Designing an antibody Fv against a carrier domain-containing protein from Eubacteriales

How should an antibody meet a surface that is both oily and acidic? This site on a carrier domain-containing protein from Eubacteriales sets helical methionines, isoleucines and valines beside many carboxylates. Nonpolar groups favor burial, while charged groups need water or a partner. All structures and outcomes here are computed, and none has been tested experimentally.

Target: MDIRLSIMKVLDEMGIYTTDINLKEDIDLTKYIADSIMFISFVVDLEEKLKIEIPDELLQVKNIVSLNGFANSIELLIK

Starting design: VH: QVQLVESGGGVVQPGGSLRLSCAASGFTFSSYIMHWVRQVPGKGLEWVAIIRRKRGGKYYADSVQGRFTISRDNSKKTLFLRMNSLRAEDTAVYYCAKALGKTLYFGYWGQGTLVTVSS VL: DIQMTQSPSTLSASVGDRVTITCRASQGVSSKLAWYQQKPGKAPKLLIYKASTLQSGVPSRFSGSGSGTEFTLTITSLQPEDFATYYCQQTLSKPTFGQGTKVEIK

The two are predicted to dock like this:
């Protein structure tokens, strides 16, 4: 829960409108981040907010097409 | 204190190649995102490339994509830029830059190395 | 790409003056903006990051403000060492810099 809210807060702080996002549904993060450098900016901000380093293996497209899946992977990283 | 020292600049013909190095000290090199930024003499600044911390992703400005390769050797605390198929517009001072903390701001810069691409 | 436009391109000022430099982004960058100072023959030096946070060791006469598309750098009492070129830079996406503002002695 905290990880999903942290992701949404980072997107909001980057100026990505999230008010129409239905958190009852899973979200494809690649639909909200337009290019690879913007994605790196998002990752850096998320790492700073959570005080972690996200492994590059988790940053592949297959791992970010699902907000829920990505958040779960980060939760397992933190424990 | 953070110290970044670039080397490998020089004069090269169009179509030629160069490899720039940046020796880093005063911080845990493997823990920081590193960049190359260039400046055409008398003109503005242009970001060139970024490399993430360990084996991380590498990303390039459109103007150099496919011609330049950023890399790092964390055991030698050294950042590299291999430049192929050089063009006149690549003439610039090339700076090595360390990210500020865990951010993408250019917190610390080397003194730069001049690359001149000239016939 | 996000275009960064600074104004003015050149500014003449005297020691003690209040100086304001403006940076405009072609689209919103939130607060992901930095200001750098560069003197001739030297590398740029980070002054301000996250639009308004002063880098360690930078005098308090420097300040930054703004968010979204409009940003300002202010020097409240210009000192002799402040004559330099200043650049803004966004880091929301592919880093891009303004064209620079040269602050010259009047």
């Amino acid at each position: 829960m905290d990880i999903r809210l942290s992701i949404m807060k980072v997107l909001d702080e980057m100026g990505i409108y999230t008010t129409d996002i239905n958190l009852k549904e899973d979200i494809d993060l690649t639909k909200y981040i337009a290019d690879s450098i913007m994605f790196i900016s998002f990752v850096v901000d998320l790492e700073e907010k959570l005080k972690i380093e996200i492994p590059d293996e988790l940053l592949q497209v297959k791992n970010i097409v699902s907000l829920n899946g990505f958040a779960n992977s980060i939760e397992l990283l933190i424990k | 204190q953070v110290q970044l020292v670039e080397s490998g600049g020089g004069v090269v013909q169009p179509g030629g190649s160069l490899r720039l190095s940046c020796a880093a000290s005063g911080f845990t090199f493997s823990s920081y995102i590193m960049h190359w930024v260039r400046q055409v003499p008398g003109k503005g600044l242009e970001w060139v490339a970024i490399i993430r911390r360990k084996r991380g992703g590498k990303y390039y400005a459109d103007s150099v994509q496919g011609r330049f390769t950023i890399s790092r050797d964390n055991s030698k605390k050294t950042l590299f830029l291999r430049m192929n198929s050089l063009r006149a517009e690549d003439t610039a001072v090339y700076y090595c830059a360390k990210a500020l903390g865990k951010t993408l701001y250019f917190g610390y810069w080397g003194q730069g190395t001049l690359v001149t691409v000239s016939s | 790409d996000i275009q960064m436009t600074q104004s003015p391109s050149t500014l003449s000022a005297s020691v003690g003056d209040r100086v304001t430099i403006t940076c405009r982004a072609s689209q919103g960058v939130s607060s992901k903006l930095a200001w750098y100072q560069q003197k001739p023959g030297k590398a740029p030096k980070l002054l301000i990051y996250k639009a308004s946070t002063l880098q360690s060791g930078v005098p308090s006469r420097f300040s930054g403000s703004g968010s979204g598309t409009e940003f300002t750098l202010t020097i409240t009492s210009l000192q002799p060492e402040d004559f330099a070129t200043y650049y803004c830079q966004q880091t929301l996406s592919k880093p891009t810099f303004g064209q620079g503002t040269k602050v010259e002695i009047k």

H: and L: mark the binder's heavy and light chains, and unprefixed residues belong to the target. Numbering is sequential along each chain.

1. Do H:R55E, H:G56K and H:Y59L together reduce binding? No, predicted binding holds, and the starting design remains the running best. In CDR-H2, the salt bridge to Glu57 passes from H:Arg55 to H:Lys56, which may offset the charge reversal. H:Leu59 covers Ser36, Ile37 and Ile40 as tyrosine does, while H:Lys102 loses its bridge to Glu53.

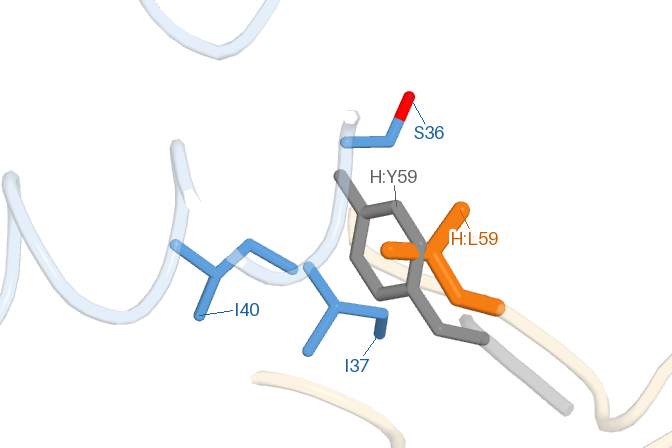
H:Y59L beside Ser36, Ile37 and Ile40, with the old side chain gray, the new one orange and target residues blue. The close-ups each come from a single predicted structure, whose polar contacts are dashed; the text goes by what most predictions agree on, which may be fewer bonds.

2. Could H:G56A give a tighter hold? No, the modelled hold stays similar, and the mutation is dropped. The added methyl rests against Asp56, which glycine only grazes, but offers little to a carboxylate. The H:Lys102 bridge to Glu53 again disappears.

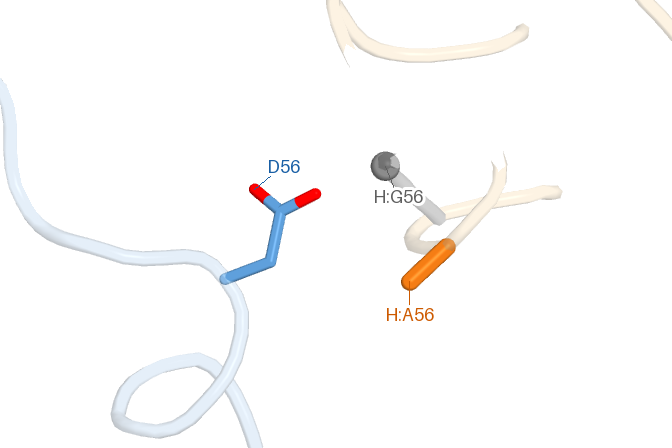
H:G56A near Asp56.

3. Is H:K102L an upgrade or a downgrade? Neither; it is a predicted sideways move and is not kept. This CDR-H3 position trades its Glu53 salt bridge for a faint contact with Val44, suggesting that the bridge is worth little.

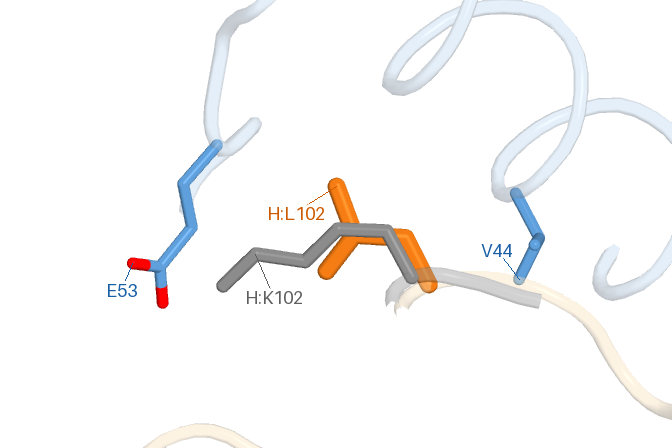
H:K102L with Val44 and Glu53.

4. Does H:R52A reduce binding? No, computed binding holds, though the running best stays unchanged. In CDR-H2, arginine bridges to Glu47 and Asp56 and lies against Ile40 and Leu59. Alanine merely brushes Asp56, and H:Leu104 also loses Val44. The contacts do not explain why these losses are tolerated.

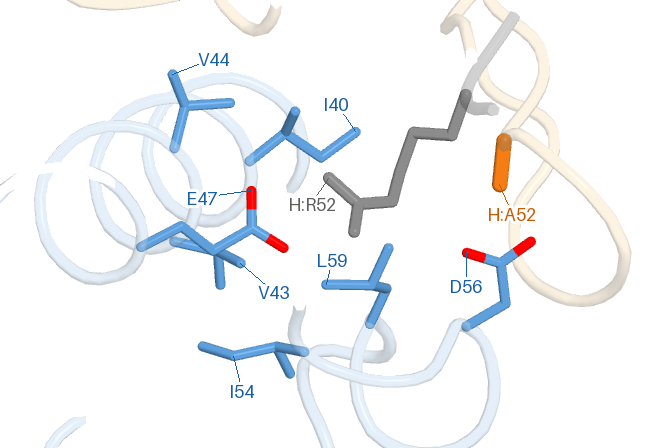
H:R52A facing Ile40, Glu47, Asp56 and Leu59.

5. Could H:K102M tighten the hold? Yes, a tighter hold is predicted, and this becomes the running best. Methionine gives up the Glu53 bridge and settles against Glu47, Glu48 and Lys51, although H:Tyr59 loses Ser36 and H:Leu104 loses Ile40. A flexible, neutral chain plausibly fits along their carbon stems better than branched leucine, without bringing lysine's positive charge near Lys51.

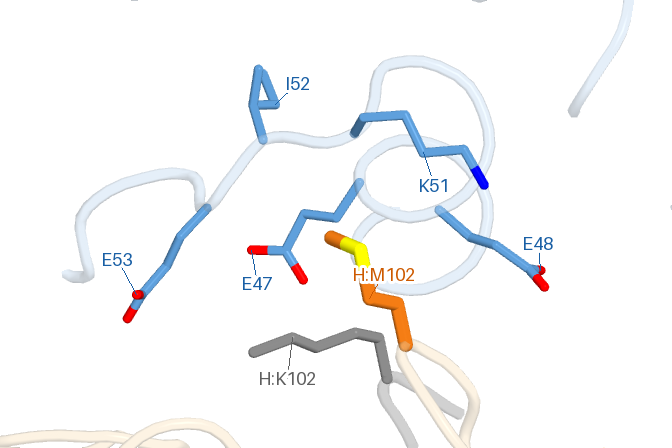
H:K102M among Glu47, Glu48, Lys51 and Glu53.

6. Do H:R55K, L:S30E and L:K32Y make an upgrade or a downgrade? A large predicted downgrade, which is discarded. No reliable bound arrangement emerges, so only the old contacts can guide us. H:Arg55 just skims Asp56, but in CDR-L1, L:Ser30 hydrogen-bonds to the Glu13 backbone and touches Met14, and L:Lys32 pairs with Asp45. Removing that positive charge while adding a carboxylate near an acidic surface may be responsible, though neither change is isolated.

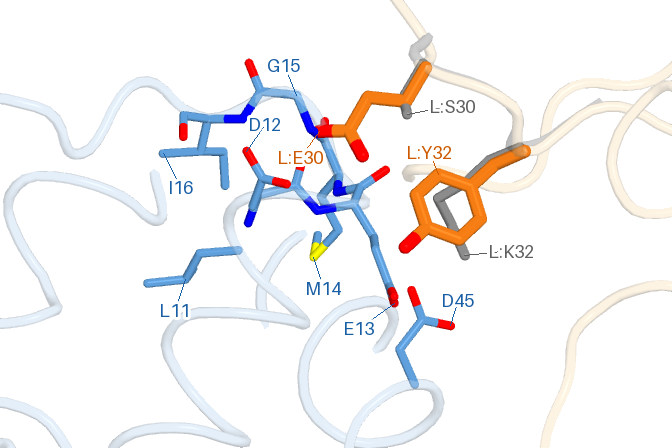
L:K32Y and L:S30E near Glu13, Met14 and Asp45, with the variant overlaid on the earlier design's pose.

7. Do H:R52T, H:T103H and L:S30M reduce binding? Yes, predicted binding falls sharply, and all are rejected. The variant cannot be placed with confidence. Threonine could not reproduce the long reach of H:Arg52 to Glu47, Asp56 and the Ile54 backbone, but alanine is tolerated there in design 4. Extra bulk at L:30 beside Met14, or at H:103 near Val44 and Glu48, could also contribute.

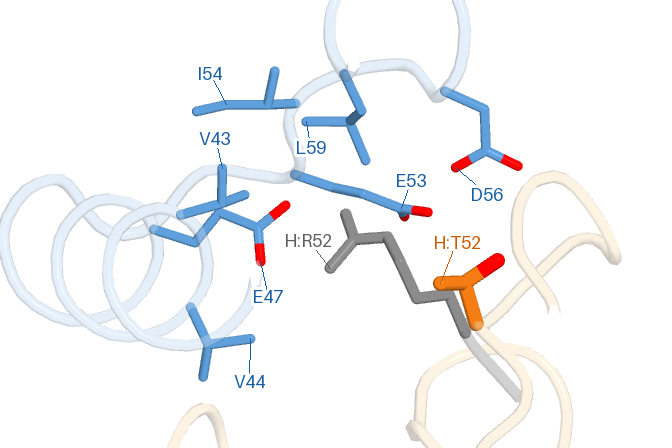
H:R52T near Glu47, Ile54, Asp56 and Leu59, with the variant overlaid on the earlier design's pose.

8. Could H:R53Q with H:R55G give a tighter hold? Yes, a much tighter one in the prediction, making this the running best. H:Gln53 keeps arginine's contact with Glu53 but not its bridge to Glu47, and H:55 stays at the fringe of Asp56. Meanwhile H:Lys54 gains a bridge to Glu53, H:Tyr59 regains Ser36 and H:Leu104 regains Ile40. Thinning the crowded positive charges of CDR-H2 may let it seat better, but the mutations share the credit.

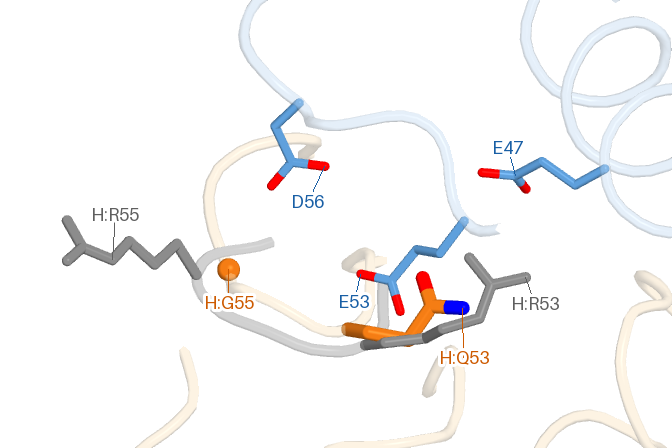
H:R53Q and H:R55G with Glu47, Glu53 and Asp56.

9. Is H:G57F an upgrade or a downgrade? Neither, by prediction, so glycine stays. Its backbone hydrogen bond to Asp56 gives way to a ring against Ile40, while H:Tyr59 loses Ile40. One aromatic seems simply to take over from another.

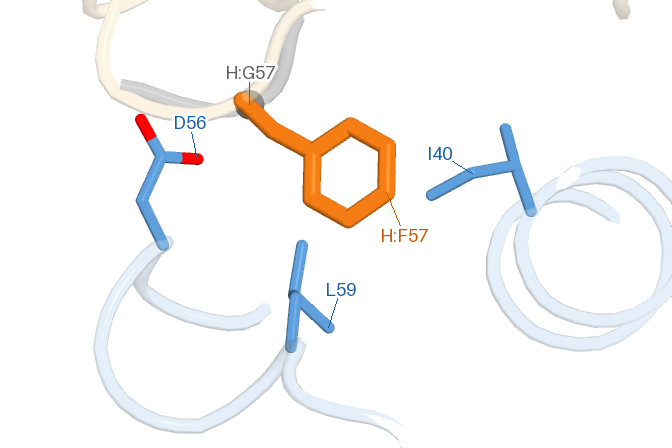
H:G57F near Ile40, Asp56 and Leu59.

10. Do H:Q53Y, H:G57A and H:A99G reduce binding? Yes, modelled binding drops, and the set is abandoned. H:Tyr53 keeps Glu53 and adds a hydrogen bond to Glu47, H:Ala57 preserves the backbone bond to Asp56, and H:99 has no lasting target contact either way. However, framework H:Trp47 loses Ile37, and L:Lys50 in CDR-L2 loses its Glu48 bridge. A local gain apparently comes with poorer seating elsewhere.

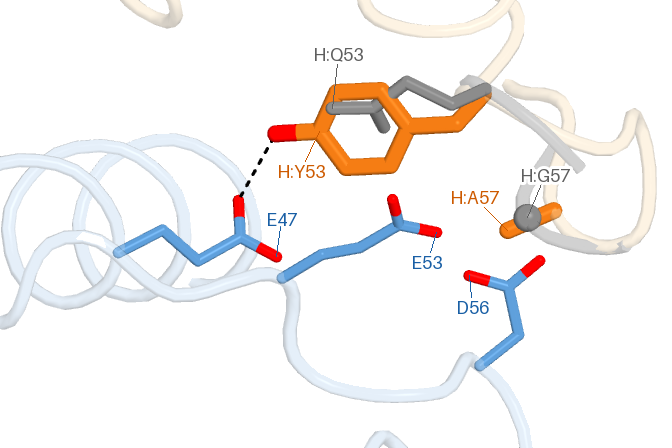
H:Q53Y and H:G57A with Glu47, Glu53 and Asp56.

11. Could L:S30A, L:K94Y and L:P95L tighten the hold? Yes, the computed hold is tighter, and all carry forward into the running best. L:Ala30 keeps Met14 but gives up the Glu13 backbone bond. In CDR-L3, L:Tyr94 extends lysine's Ile37 contact to Asp35, while L:Leu95 loses proline's slight touch on Ile37. L:Ser93 gains a hydrogen bond to Asp35 as L:Leu92 loses its backbone bond to Ser41. Broader aromatic cover or a reshaped loop could explain the gain.

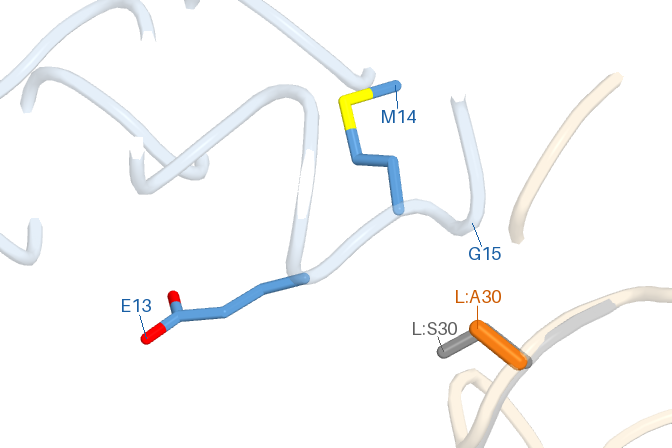
L:S30A beside Glu13, Met14 and Gly15.

12. Is L:S93F an upgrade or a downgrade? A predicted downgrade, so serine stays. Phenylalanine still meets Met38 but has no hydroxyl for Asp35. L:Tyr94 takes up that hydrogen bond, and the backbone bond to Ser41 shifts from L:Thr91 to L:Leu92. Yet H:Tyr59 loses Ile37 and L:Ala30 loses Met14, suggesting that the ring displaces its neighbors.

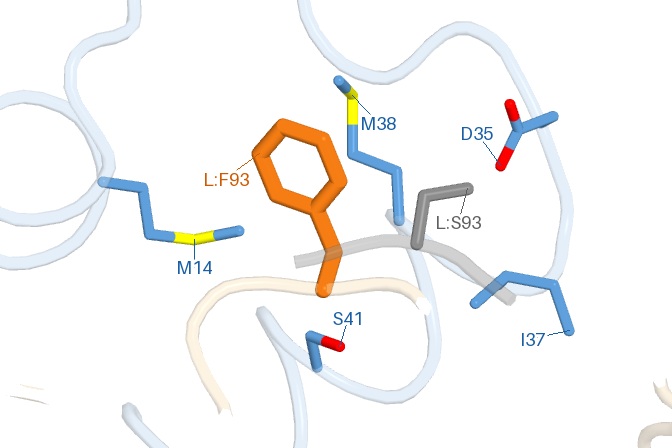
L:S93F among Met14, Asp35, Ile37, Met38 and Ser41.

13. Do H:Y59V, H:T103F and H:L104I reduce binding? Yes, the predicted loss is large, and none is kept. H:Val59 retains Ser36 and Ile37 but falls short of Ile40, which tyrosine and leucine both reach. H:Phe103 leans on Glu48, which threonine hardly meets, and H:Ile104 retains Ser41 and Val44. Although L:Leu95 gains Ile37, H:Gln53 loses Glu53, H:Gly57 its Asp56 bond and H:Met102 its Lys51 contact. Both heavy-chain loops seem disturbed, with no single cause established.

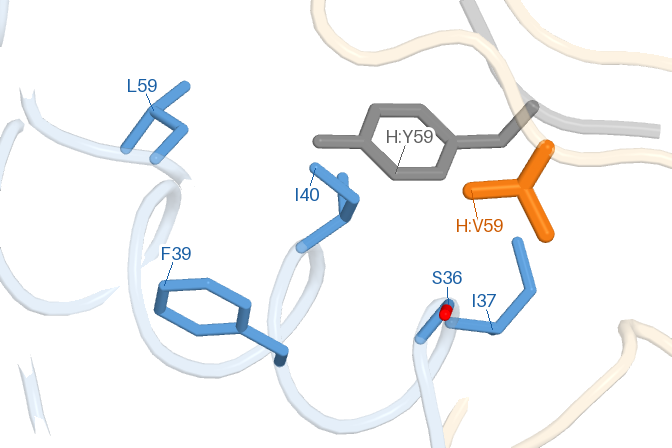
H:Y59V facing Ser36, Ile37 and Ile40.

14. Could H:R52Y, H:G55P and H:L104T give a tighter hold? No, a far looser one is predicted, with no dependable placement, and they are set aside. Tyrosine cannot form arginine's salt bridges to Glu47 and Asp56, proline restricts the loop near Asp56, and threonine offers less nonpolar surface than leucine to Ser41 and Val44. Any of these could matter.

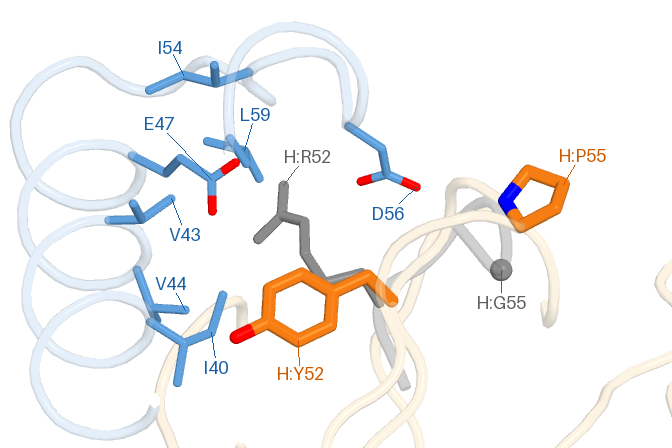
H:R52Y and H:G55P near Ile40, Glu47, Asp56 and Leu59, with the variant overlaid on the earlier design's pose.

15. Is L:L92Y an upgrade or a downgrade? Neither; the prediction is about level, and leucine stays. Tyrosine keeps Met14, adds Met38, hydrogen-bonds to the Met14 backbone and restores the backbone bond to Ser41. Why these additions bring no clear gain is not evident from the contacts.

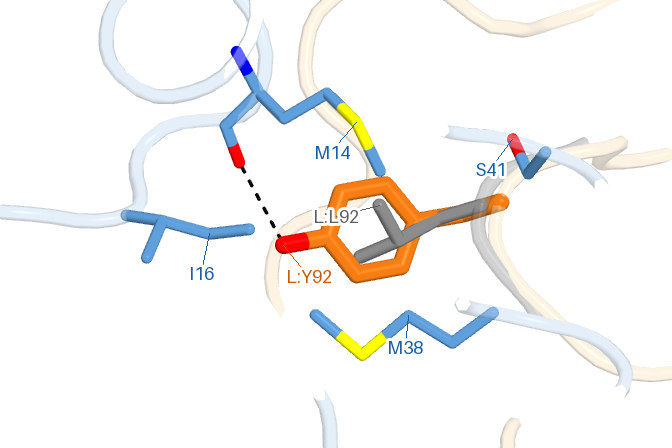
L:L92Y with Met14, Ile16, Met38 and Ser41.

The overall best is design 11, carrying H:R53Q, H:R55G, H:K102M, L:S30A, L:K94Y and L:P95L. It is predicted to bind far better than the start, with a confidently modelled interface.

Final design: VH: QVQLVESGGGVVQPGGSLRLSCAASGFTFSSYIMHWVRQVPGKGLEWVAIIRQKGGGKYYADSVQGRFTISRDNSKKTLFLRMNSLRAEDTAVYYCAKALGMTLYFGYWGQGTLVTVSS VL: DIQMTQSPSTLSASVGDRVTITCRASQGVASKLAWYQQKPGKAPKLLIYKASTLQSGVPSRFSGSGSGTEFTLTITSLQPEDFATYYCQQTLSYLTFGQGTKVEIK

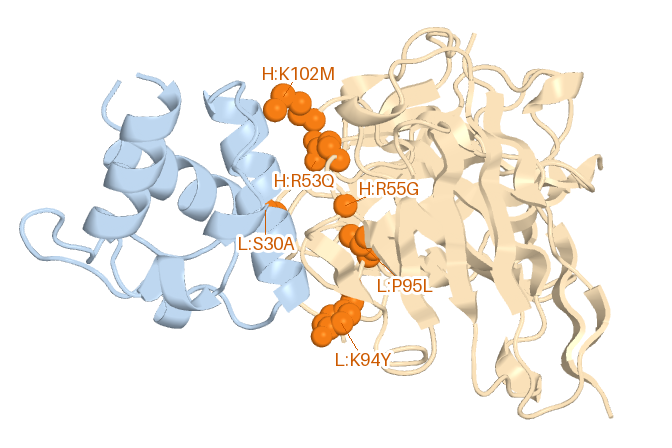
The final complex, with the target pale blue, the binder pale orange and side chains that differ from the start as orange spheres.

What does this target want? The predictions favor nonpolar cover ringed by selected polar partners. H:Trp47, H:Tyr59 and L:Tyr94 gather at Ile37, with H:59 long enough to reach Ile40. H:Leu104 covers Ser41 and Val44, and L:Leu92 and a small L:30 meet Met14. The clearest single gain is flexible, neutral methionine at H:102.

Around the rim, the favored design pairs H:Arg52 with Glu47 and Asp56, H:Lys54 with Glu53, L:Lys32 with Asp45 and L:Lys50 with Glu48, although H:Arg52 is dispensable in the starting design. Backbone bonds run from H:Gly56 and H:Gly57 to Asp56 and from L:Thr91 to Ser41. A small hydrogen-bonding side chain suits L:93.

The predictions argue against a bulky ring at L:93 and, less certainly because the mutations come in groups, against large residues at L:30 or H:103, valine at H:59 and losing the charge at L:32. They also discourage piling up positive charge: even on this acidic target, glutamine and glycine together at H:53 and H:55 fare much better than the arginines they replace.